A tyrosine on a β-strand, flanked by an isoleucine, a lysine and a serine-glycine loop, is the landmark of this site on a ubiquitin-like domain-containing protein from Clupeocephala. The binder is a helical minibinder of 90 residues. All structures and binding outcomes here are computed, and none comes from an experiment.

Target sequence: GGATSFCPINGHTIHLDNDLKTVSAYGLSSGTSVSLLILSRPVPFQVFIKNEKGQTETYDVTEDETVDSLQRKIFNKQRTPGDQQRLIYSGRQLESKKKLKDYDITSGSTIYMTLCLRGG

Starting binder: SNLSLEEVAELLFERFLEDYGENLGAEQAPFAAMYIESMLERLGYNGEEPRVKRFLRRLYEFARREPDEGSEKSVREVFEEFMRRYRRAQ

Predicted complex (target, then binder):
């Protein structure tokens, strides 16, 4: 991925102070920036993808992840192209540009998948 | 005052049609089944409870059936036939 040096301090940083030493006490000229990036990484959790045959596969995701990112993970494991995946959670069809947290998807959620083979 | 599982499923199916279209074809039966299952779960039904588990298994078995070639059946016709068969088997 790109070099994402996006650590401008604008007074609204998120310090996960519980991470005492992801950085072995090394005098980095921007150690605060490195620690912030490490501490800000979302914690993965597991969701279940259940197909119409009742078969369930487990995927590691994060709440900030987009639906299309999950769809790529499903493609990598099951080879179903993302544009053919219809994902359903709590009665809602998931939109590819939305984030999993927009649907209140949390650890242990079951997301249902069927094939969207035709537009109409 | 208490709705049976069958009555709830029928209400959820009508909600499915409101949400996704009244004129969906039979090929959308798996979508309807998943909608119903996901909504039953949201309503607090336990998918491991024997009656719920049996209903959903039968629903998916019926939804996965390939339509006859040239069939123009709607998803409503498929669901109504399923419910008729399911109720007779009770």
């Amino acid at each position: 991925g790109g070099a994402t040096s996006f650590c401008p301090i604008n007074g609204h940083t998120i310090h996960l102070d519980n991470d005492l030493k992801t950085v072995s006490a090394y005098g980095l000229s921007s150690g605060t920036s490195v620690s912030l990036l490490i501490l800000s990484r979302p914690v993965p959790f597991q969701v279940f993808i259940k197909n119409e045959k009742g078969q369930t596969e487990t995927y590691d995701v994060t709440e900030d992840e987009t639906v299309d990112s999950l769809q790529r993970k499903i493609f990598n494991k099951q080879r179903t192209p993302g544009d053919q995946q219809r994902l359903i959670y709590s009665g809602r069809q998931l939109e590819s540009k939305k984030k999993l947290k927009d649907y209140d998807i949390t650890s242990g959620s079951t997301i249902y998948m069927t094939l969207c083979l035709r537009g109409g | 005052s208490n709705l049976s599982l069958e009555e709830v499923a029928e209400l959820l199916f009508e909600r499915f049609l409101e949400d996704y279209g009244e004129n969906l074809g039979a090929e959308q039966a798996p979508f309807a089944a998943m909608y119903i299952e996901s909504m039953l779960e949201r309503l607090g039904y336990n998918g491991e409870e024997p009656r719920v588990k049996r209903f959903l298994r039968r629903l998916y078995e019926f939804a996965r059936r390939e339509p006859d070639e040239g069939s123009e059946k709607s998803v409503r016709e498929v669901f109504e036939e399923f419910m008729r068969r399911y109720r007779r088997a009770q």

The binder's helix 2 lies across that tyrosine, target Y112. Each mutant is compared with its parent, the best design up to that point.

## F31D with E37Y

What happens when binder helix 2 takes both F31D and E37Y?

The mutant comes out far behind in the prediction, with no reliable placement on the target. In the parent, F31 rests against target R86 and I88, while E37 forms a salt bridge with target K50 and lies against Y112. Losing either the ring or the charge pair could be responsible.

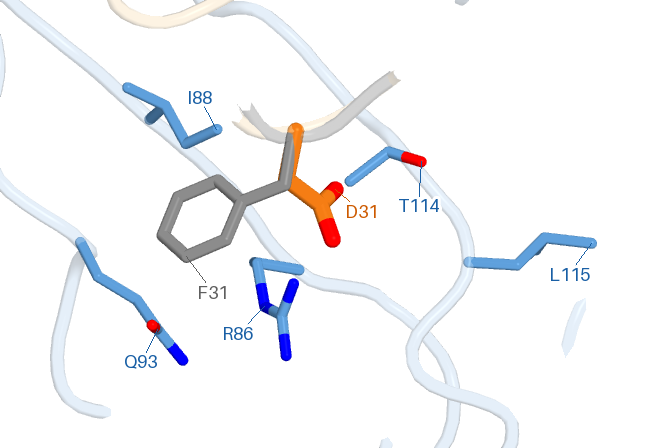
F31D overlaid on the parent's pose near target R86 and I88, with the old side chain gray, the new one orange and target residues blue. Each close-up shows one of several predicted models, with close polar atoms joined by dashes; the text counts only contacts that most of the models share.

## R42V

How does R42V, further along helix 2, fare?

Predicted binding is about unchanged, and the parent stays. Binder R42 hydrogen-bonds to the backbone of target S90. Valine only rests against S90, and binder P30 loses its contact with target E52, so neither lost interaction seems essential.

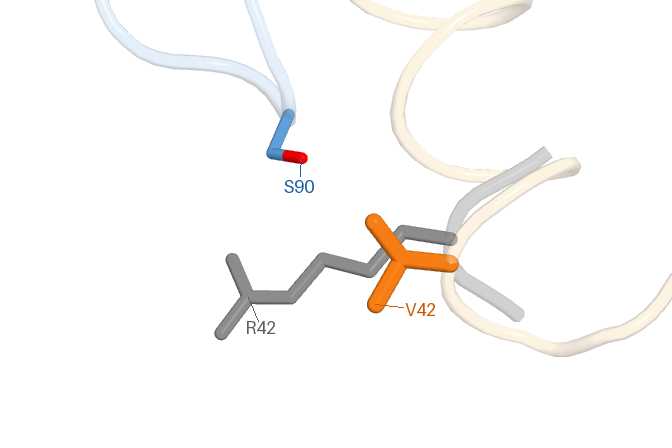
R42V beside target S90.

## F31H

What does a different ring do in F31H?

It is predicted to impair binding. The mutant has no dependable pose to inspect, but histidine is smaller and more polar than phenylalanine, and probably covers target I88 and the hydrocarbon stem of R86 less well.

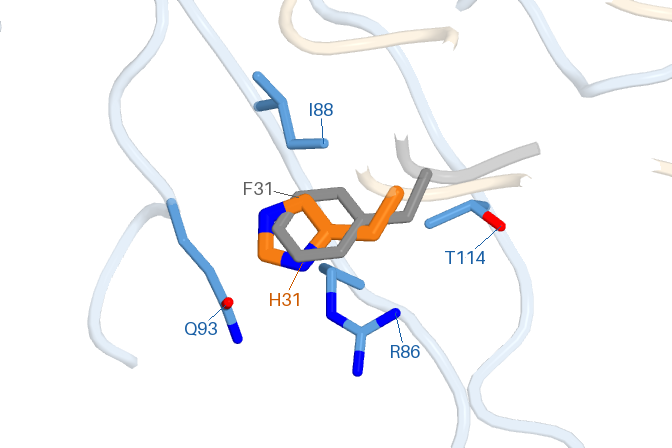
F31H near target R86, I88, Q93 and T114.

## R58A

Does R58A, in binder helix 3, make a difference?

The mutant comes out roughly level with the parent in the prediction and is not kept. Neither arginine nor alanine holds a lasting contact with the target here, which fits the result.

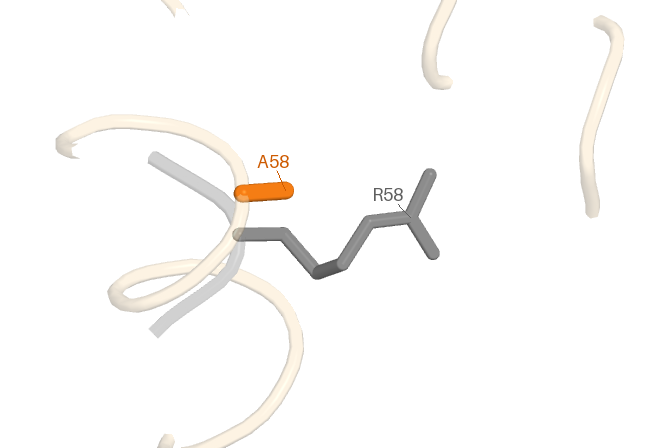
R58A, with no target residue close enough to draw.

## F31V

How does an aliphatic side chain compare in F31V?

This mutant is expected to be a weaker binder, and its placement is uncertain. Valine is hydrophobic but short and branched, so it probably cannot span target R86 and I88 as the parent's ring does.

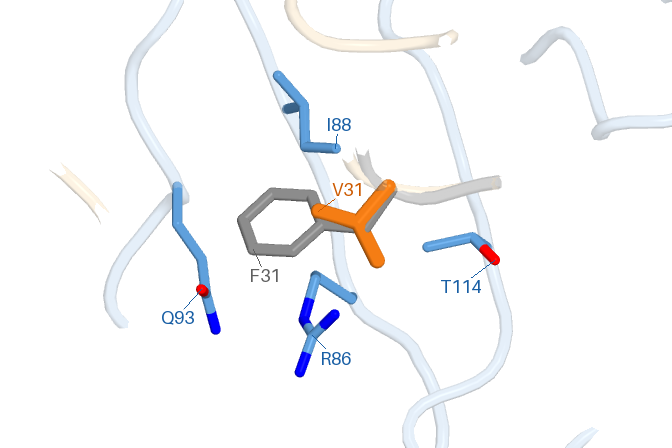
F31V overlaid on the parent's pose near target R86 and I88.

## M34L with E37Y

What follows from pairing M34L with E37Y on helix 2?

The pair is predicted to impair binding severely, and no clear pose emerges. Binder M34 lies among target N51, E52, I88, Y112, M113 and T114. Branched leucine might fit badly there, but the salt bridge to target K50 is also removed, so leucine's own effect is unknown.

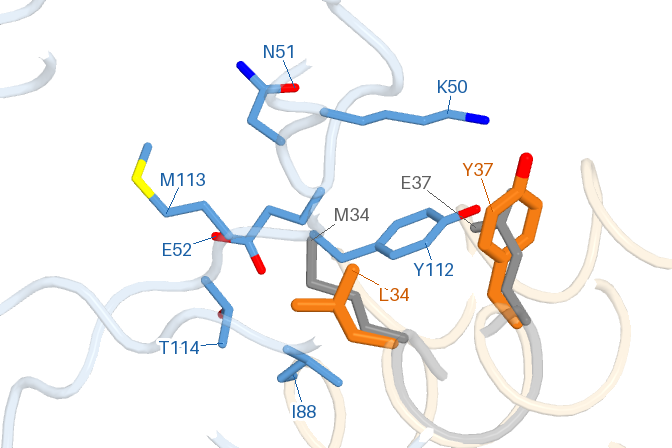
M34L and E37Y overlaid on the parent's pose near target K50, I88 and Y112.

## M34F

What does an aromatic replacement, M34F, do on its own?

The mutant falls far behind in the prediction and cannot be placed reliably. Methionine can bend to fit among target I88, Y112 and T114, whereas a rigid ring may hold the helix away from those strands.

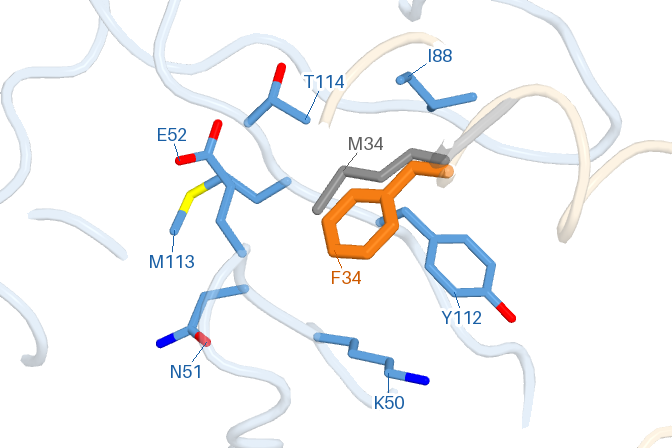
M34F among target E52, I88, Y112 and T114.

## S38F with R64E

How do S38F in helix 2 and R64E in helix 3 fare together?

The expected result is a much weaker binder, with no settled pose. In the parent, S38 nestles against target S90 and Y112 and hydrogen-bonds to the G91 backbone, while binder R64 bonds to the backbone of target E52. Phenylalanine may crowd the loop and glutamate may repel E52, but the effects cannot be separated.

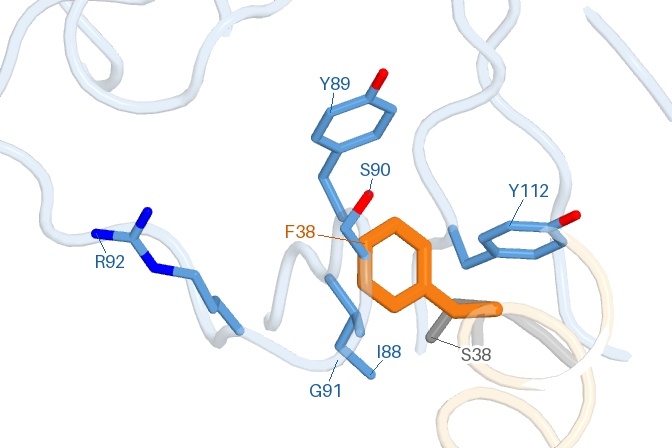
S38F overlaid on the parent's pose near target S90, G91 and Y112.

## E37Y

What is the effect of E37Y alone?

It is predicted to impair binding greatly, leaving the pose unresolved. Tyrosine is bulkier than glutamate and has no charge to pair with target K50. This replacement could by itself account for both earlier double mutants that contain it.

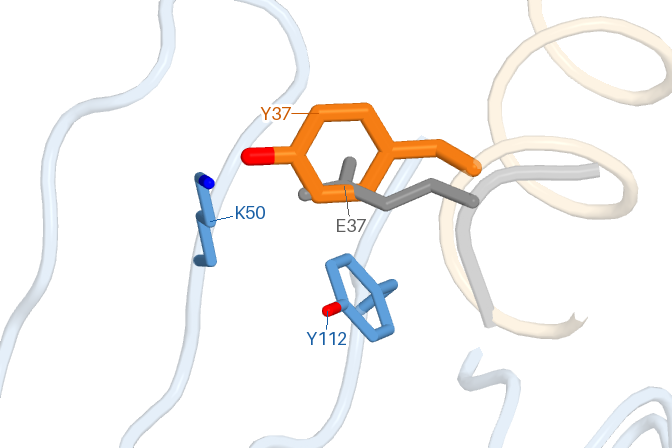
E37Y overlaid on the parent's pose beside target K50 and Y112.

## M34A

What happens when M34A trims the side chain to a methyl group?

The mutant comes out far ahead in the prediction and becomes the parent. Alanine only grazes target I88, Y112 and T114, but other binder residues gain packing: P30 against target T114, E41 against Y112 and R42 against S90. Binder S38 loses its packing with S90. Methionine, for all its contacts, may have been a wedge that kept the helix from settling.

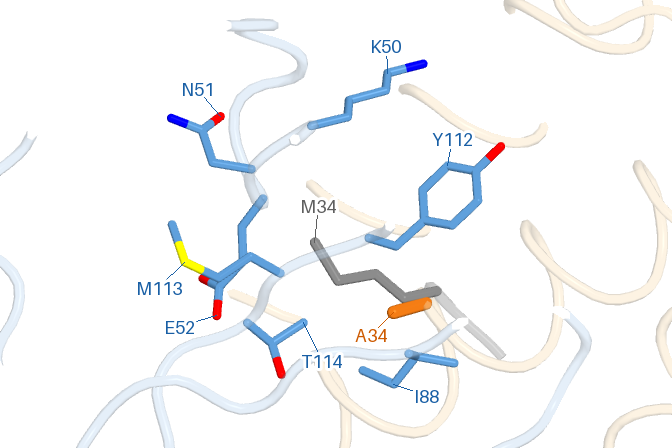
M34A among target E52, I88, Y112 and T114.

## Q28D with G47L

What do the binder loop replacements Q28D and G47L do?

Together they are predicted to improve binding, and both join M34A in the parent. The hydrogen bond from binder Q28 to target R86 becomes a salt bridge from D28. Binder L47 brushes target Y112, where glycine had no lasting contact, and binder E41 loses its packing with that ring. The new charge pair is a plausible cause, though neither replacement is tested alone.

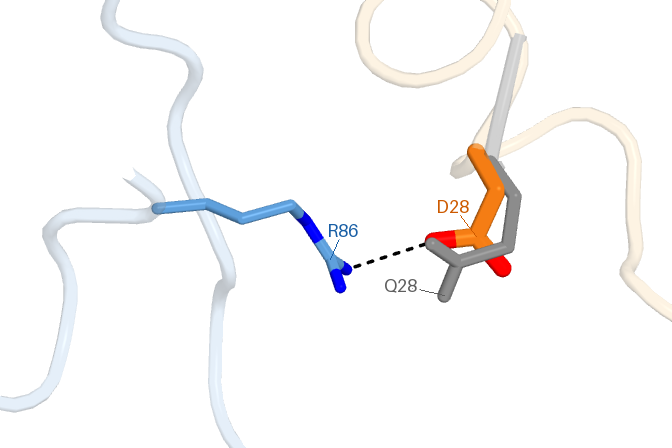
Q28D beside target R86.

## A34Y

How does the new parent respond to A34Y?

The mutant is expected to bind far more weakly, and it has no trustworthy pose. Alanine already reaches the surface of target I88, Y112 and T114, so a ring probably has no room, as M34F also suggests.

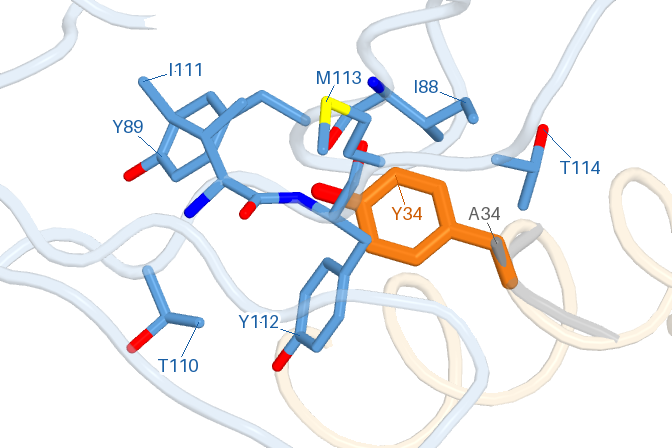
A34Y overlaid on the parent's pose near target I88, Y112 and T114.

## F31Y

What does the extra hydroxyl of F31Y do?

It puts the mutant far behind in the prediction. Tyrosine keeps the packing with target R86 and I88 and adds a hydrogen bond to Q93, so the contacts do not explain the loss. One possibility is that taking the hydroxyl out of water costs more than the bond repays.

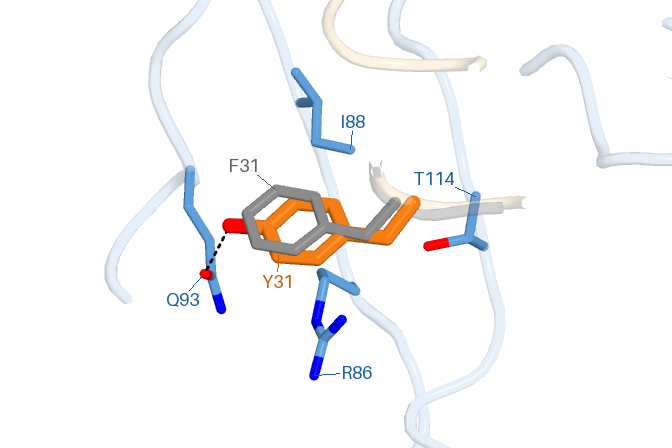
F31Y near target R86, I88 and Q93.

## A34Q with E41Y

What comes of combining A34Q and E41Y on helix 2?

Predicted binding drops sharply, and the mutant's position on the target is unclear. Glutamine puts a longer, polar group into the apparently tight space by target I88, while E41Y removes the carboxylate that hydrogen-bonds to target Y112. Either could contribute.

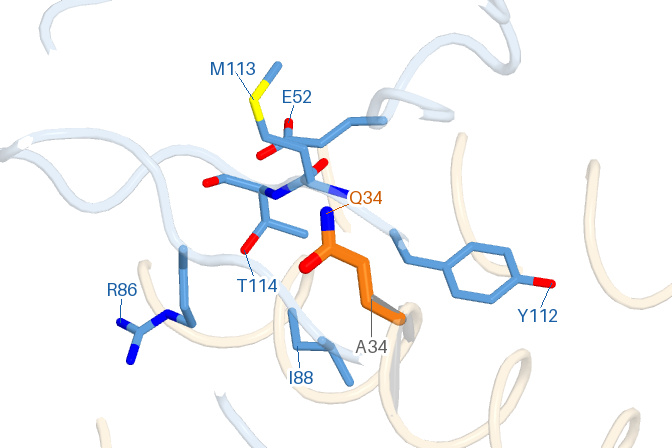
A34Q overlaid on the parent's pose near target I88, Y112 and T114.

## F31D

How does F31D fare as the sole change to this parent?

A much weaker binder is expected, with no convincing pose. Although target R86 is positive, aspartate offers little nonpolar surface to its stem or to I88. Hydrophobic cover appears to matter more at this position than opposite charge.

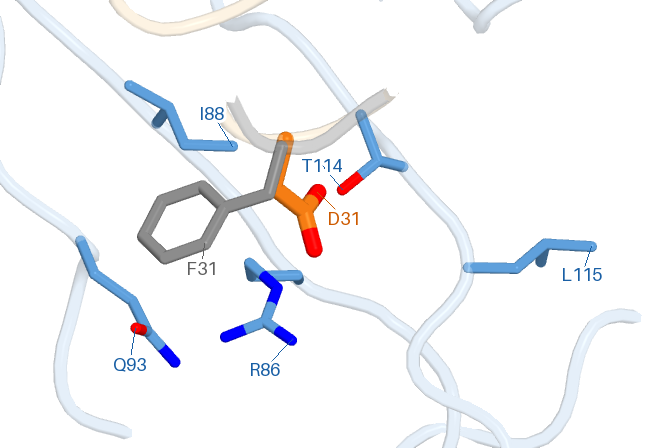
F31D overlaid on the parent's pose near target R86 and I88.

## E37N with R42M

What happens when E37N and R42M remove charges from helix 2?

The pair is predicted to impair binding heavily. Binder N37 still lies against target Y112, and binder M42 against target S90, but the salt bridge to K50 and the hydrogen bond to the S90 backbone are gone. Since R42V made little difference in an earlier parent, the salt bridge is the likelier cause, though E37N is not isolated.

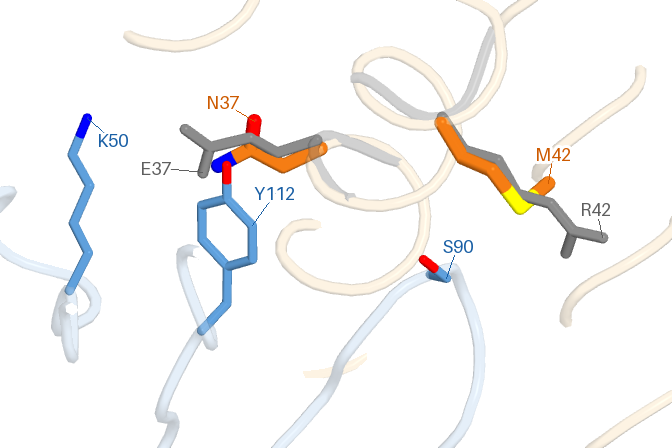
E37N and R42M near target K50, S90 and Y112.

## Y20Q with S38F

What is the result of Y20Q in helix 1 together with S38F?

The mutant trails far behind in the prediction and lacks a well-defined pose. Binder Y20 leans on target Q93 and hydrogen-bonds to the backbones of G91 and Q93, which glutamine may be too short to reach. Both mutants containing S38F fare badly, suggesting crowding near target G91 without proving it.

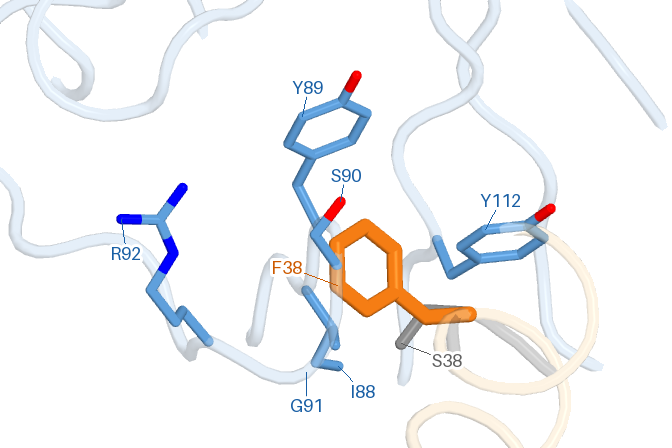
S38F overlaid on the parent's pose near target S90, G91 and Y112.

## D28W

How does a large ring in the binder loop, D28W, compare?

It is predicted to weaken binding, so D28 stays. Tryptophan lies against target R86 in place of the salt bridge, and binder Y35 gains contact with target I88. The added packing apparently does not make up for the lost charge pair.

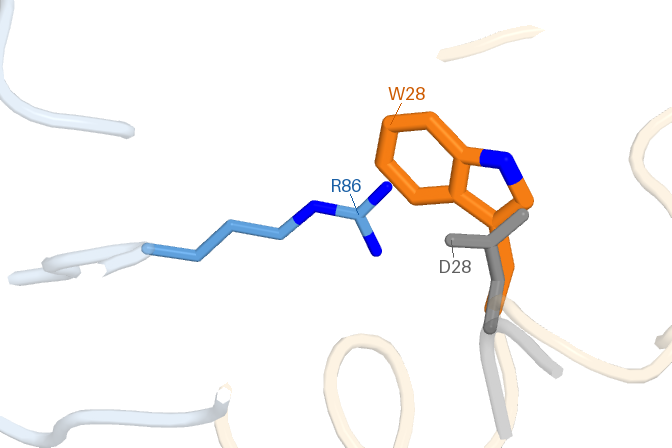
D28W beside target R86.

## What the target wants

The best design overall carries Q28D, M34A and G47L. It comes out far ahead of the start in the prediction, with a confidently modelled interface.

Its sequence: SNLSLEEVAELLFERFLEDYGENLGAEDAPFAAAYIESMLERLGYNLEEPRVKRFLRRLYEFARREPDEGSEKSVREVFEEFMRRYRRAQ

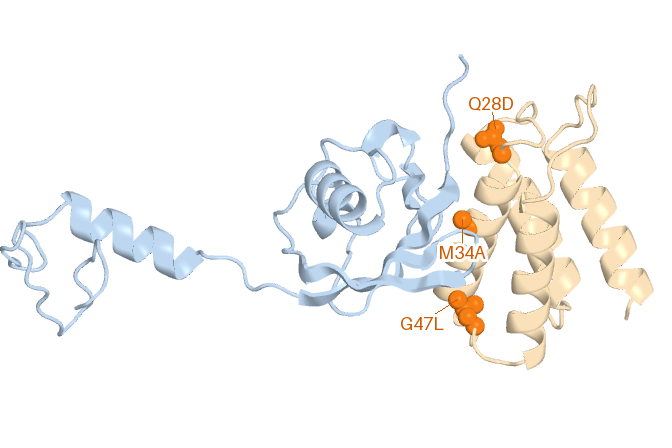
The final complex, with the target pale blue, the binder pale orange and the side chains that differ from the start as orange spheres.

The predictions favor a helix lying close against target I88 and Y112, with a small alanine at binder position 34 and phenylalanine at 31. They also favor acidic side chains facing the target's positive charges: binder E37 for K50 and D28 for R86. Binder Y20 and S38 hydrogen-bond to the target's loop backbone around G91, binder E41 to Y112 and binder R64 to the E52 backbone, although these positions are varied only in double mutants. Binder positions 42 and 58 appear more tolerant.

The predictions disfavor rings at 34, smaller or more polar side chains at 31, loss of the acid at 28 or 37, and probably bulk at 38. On this surface a close fit seems to count for more than added contacts.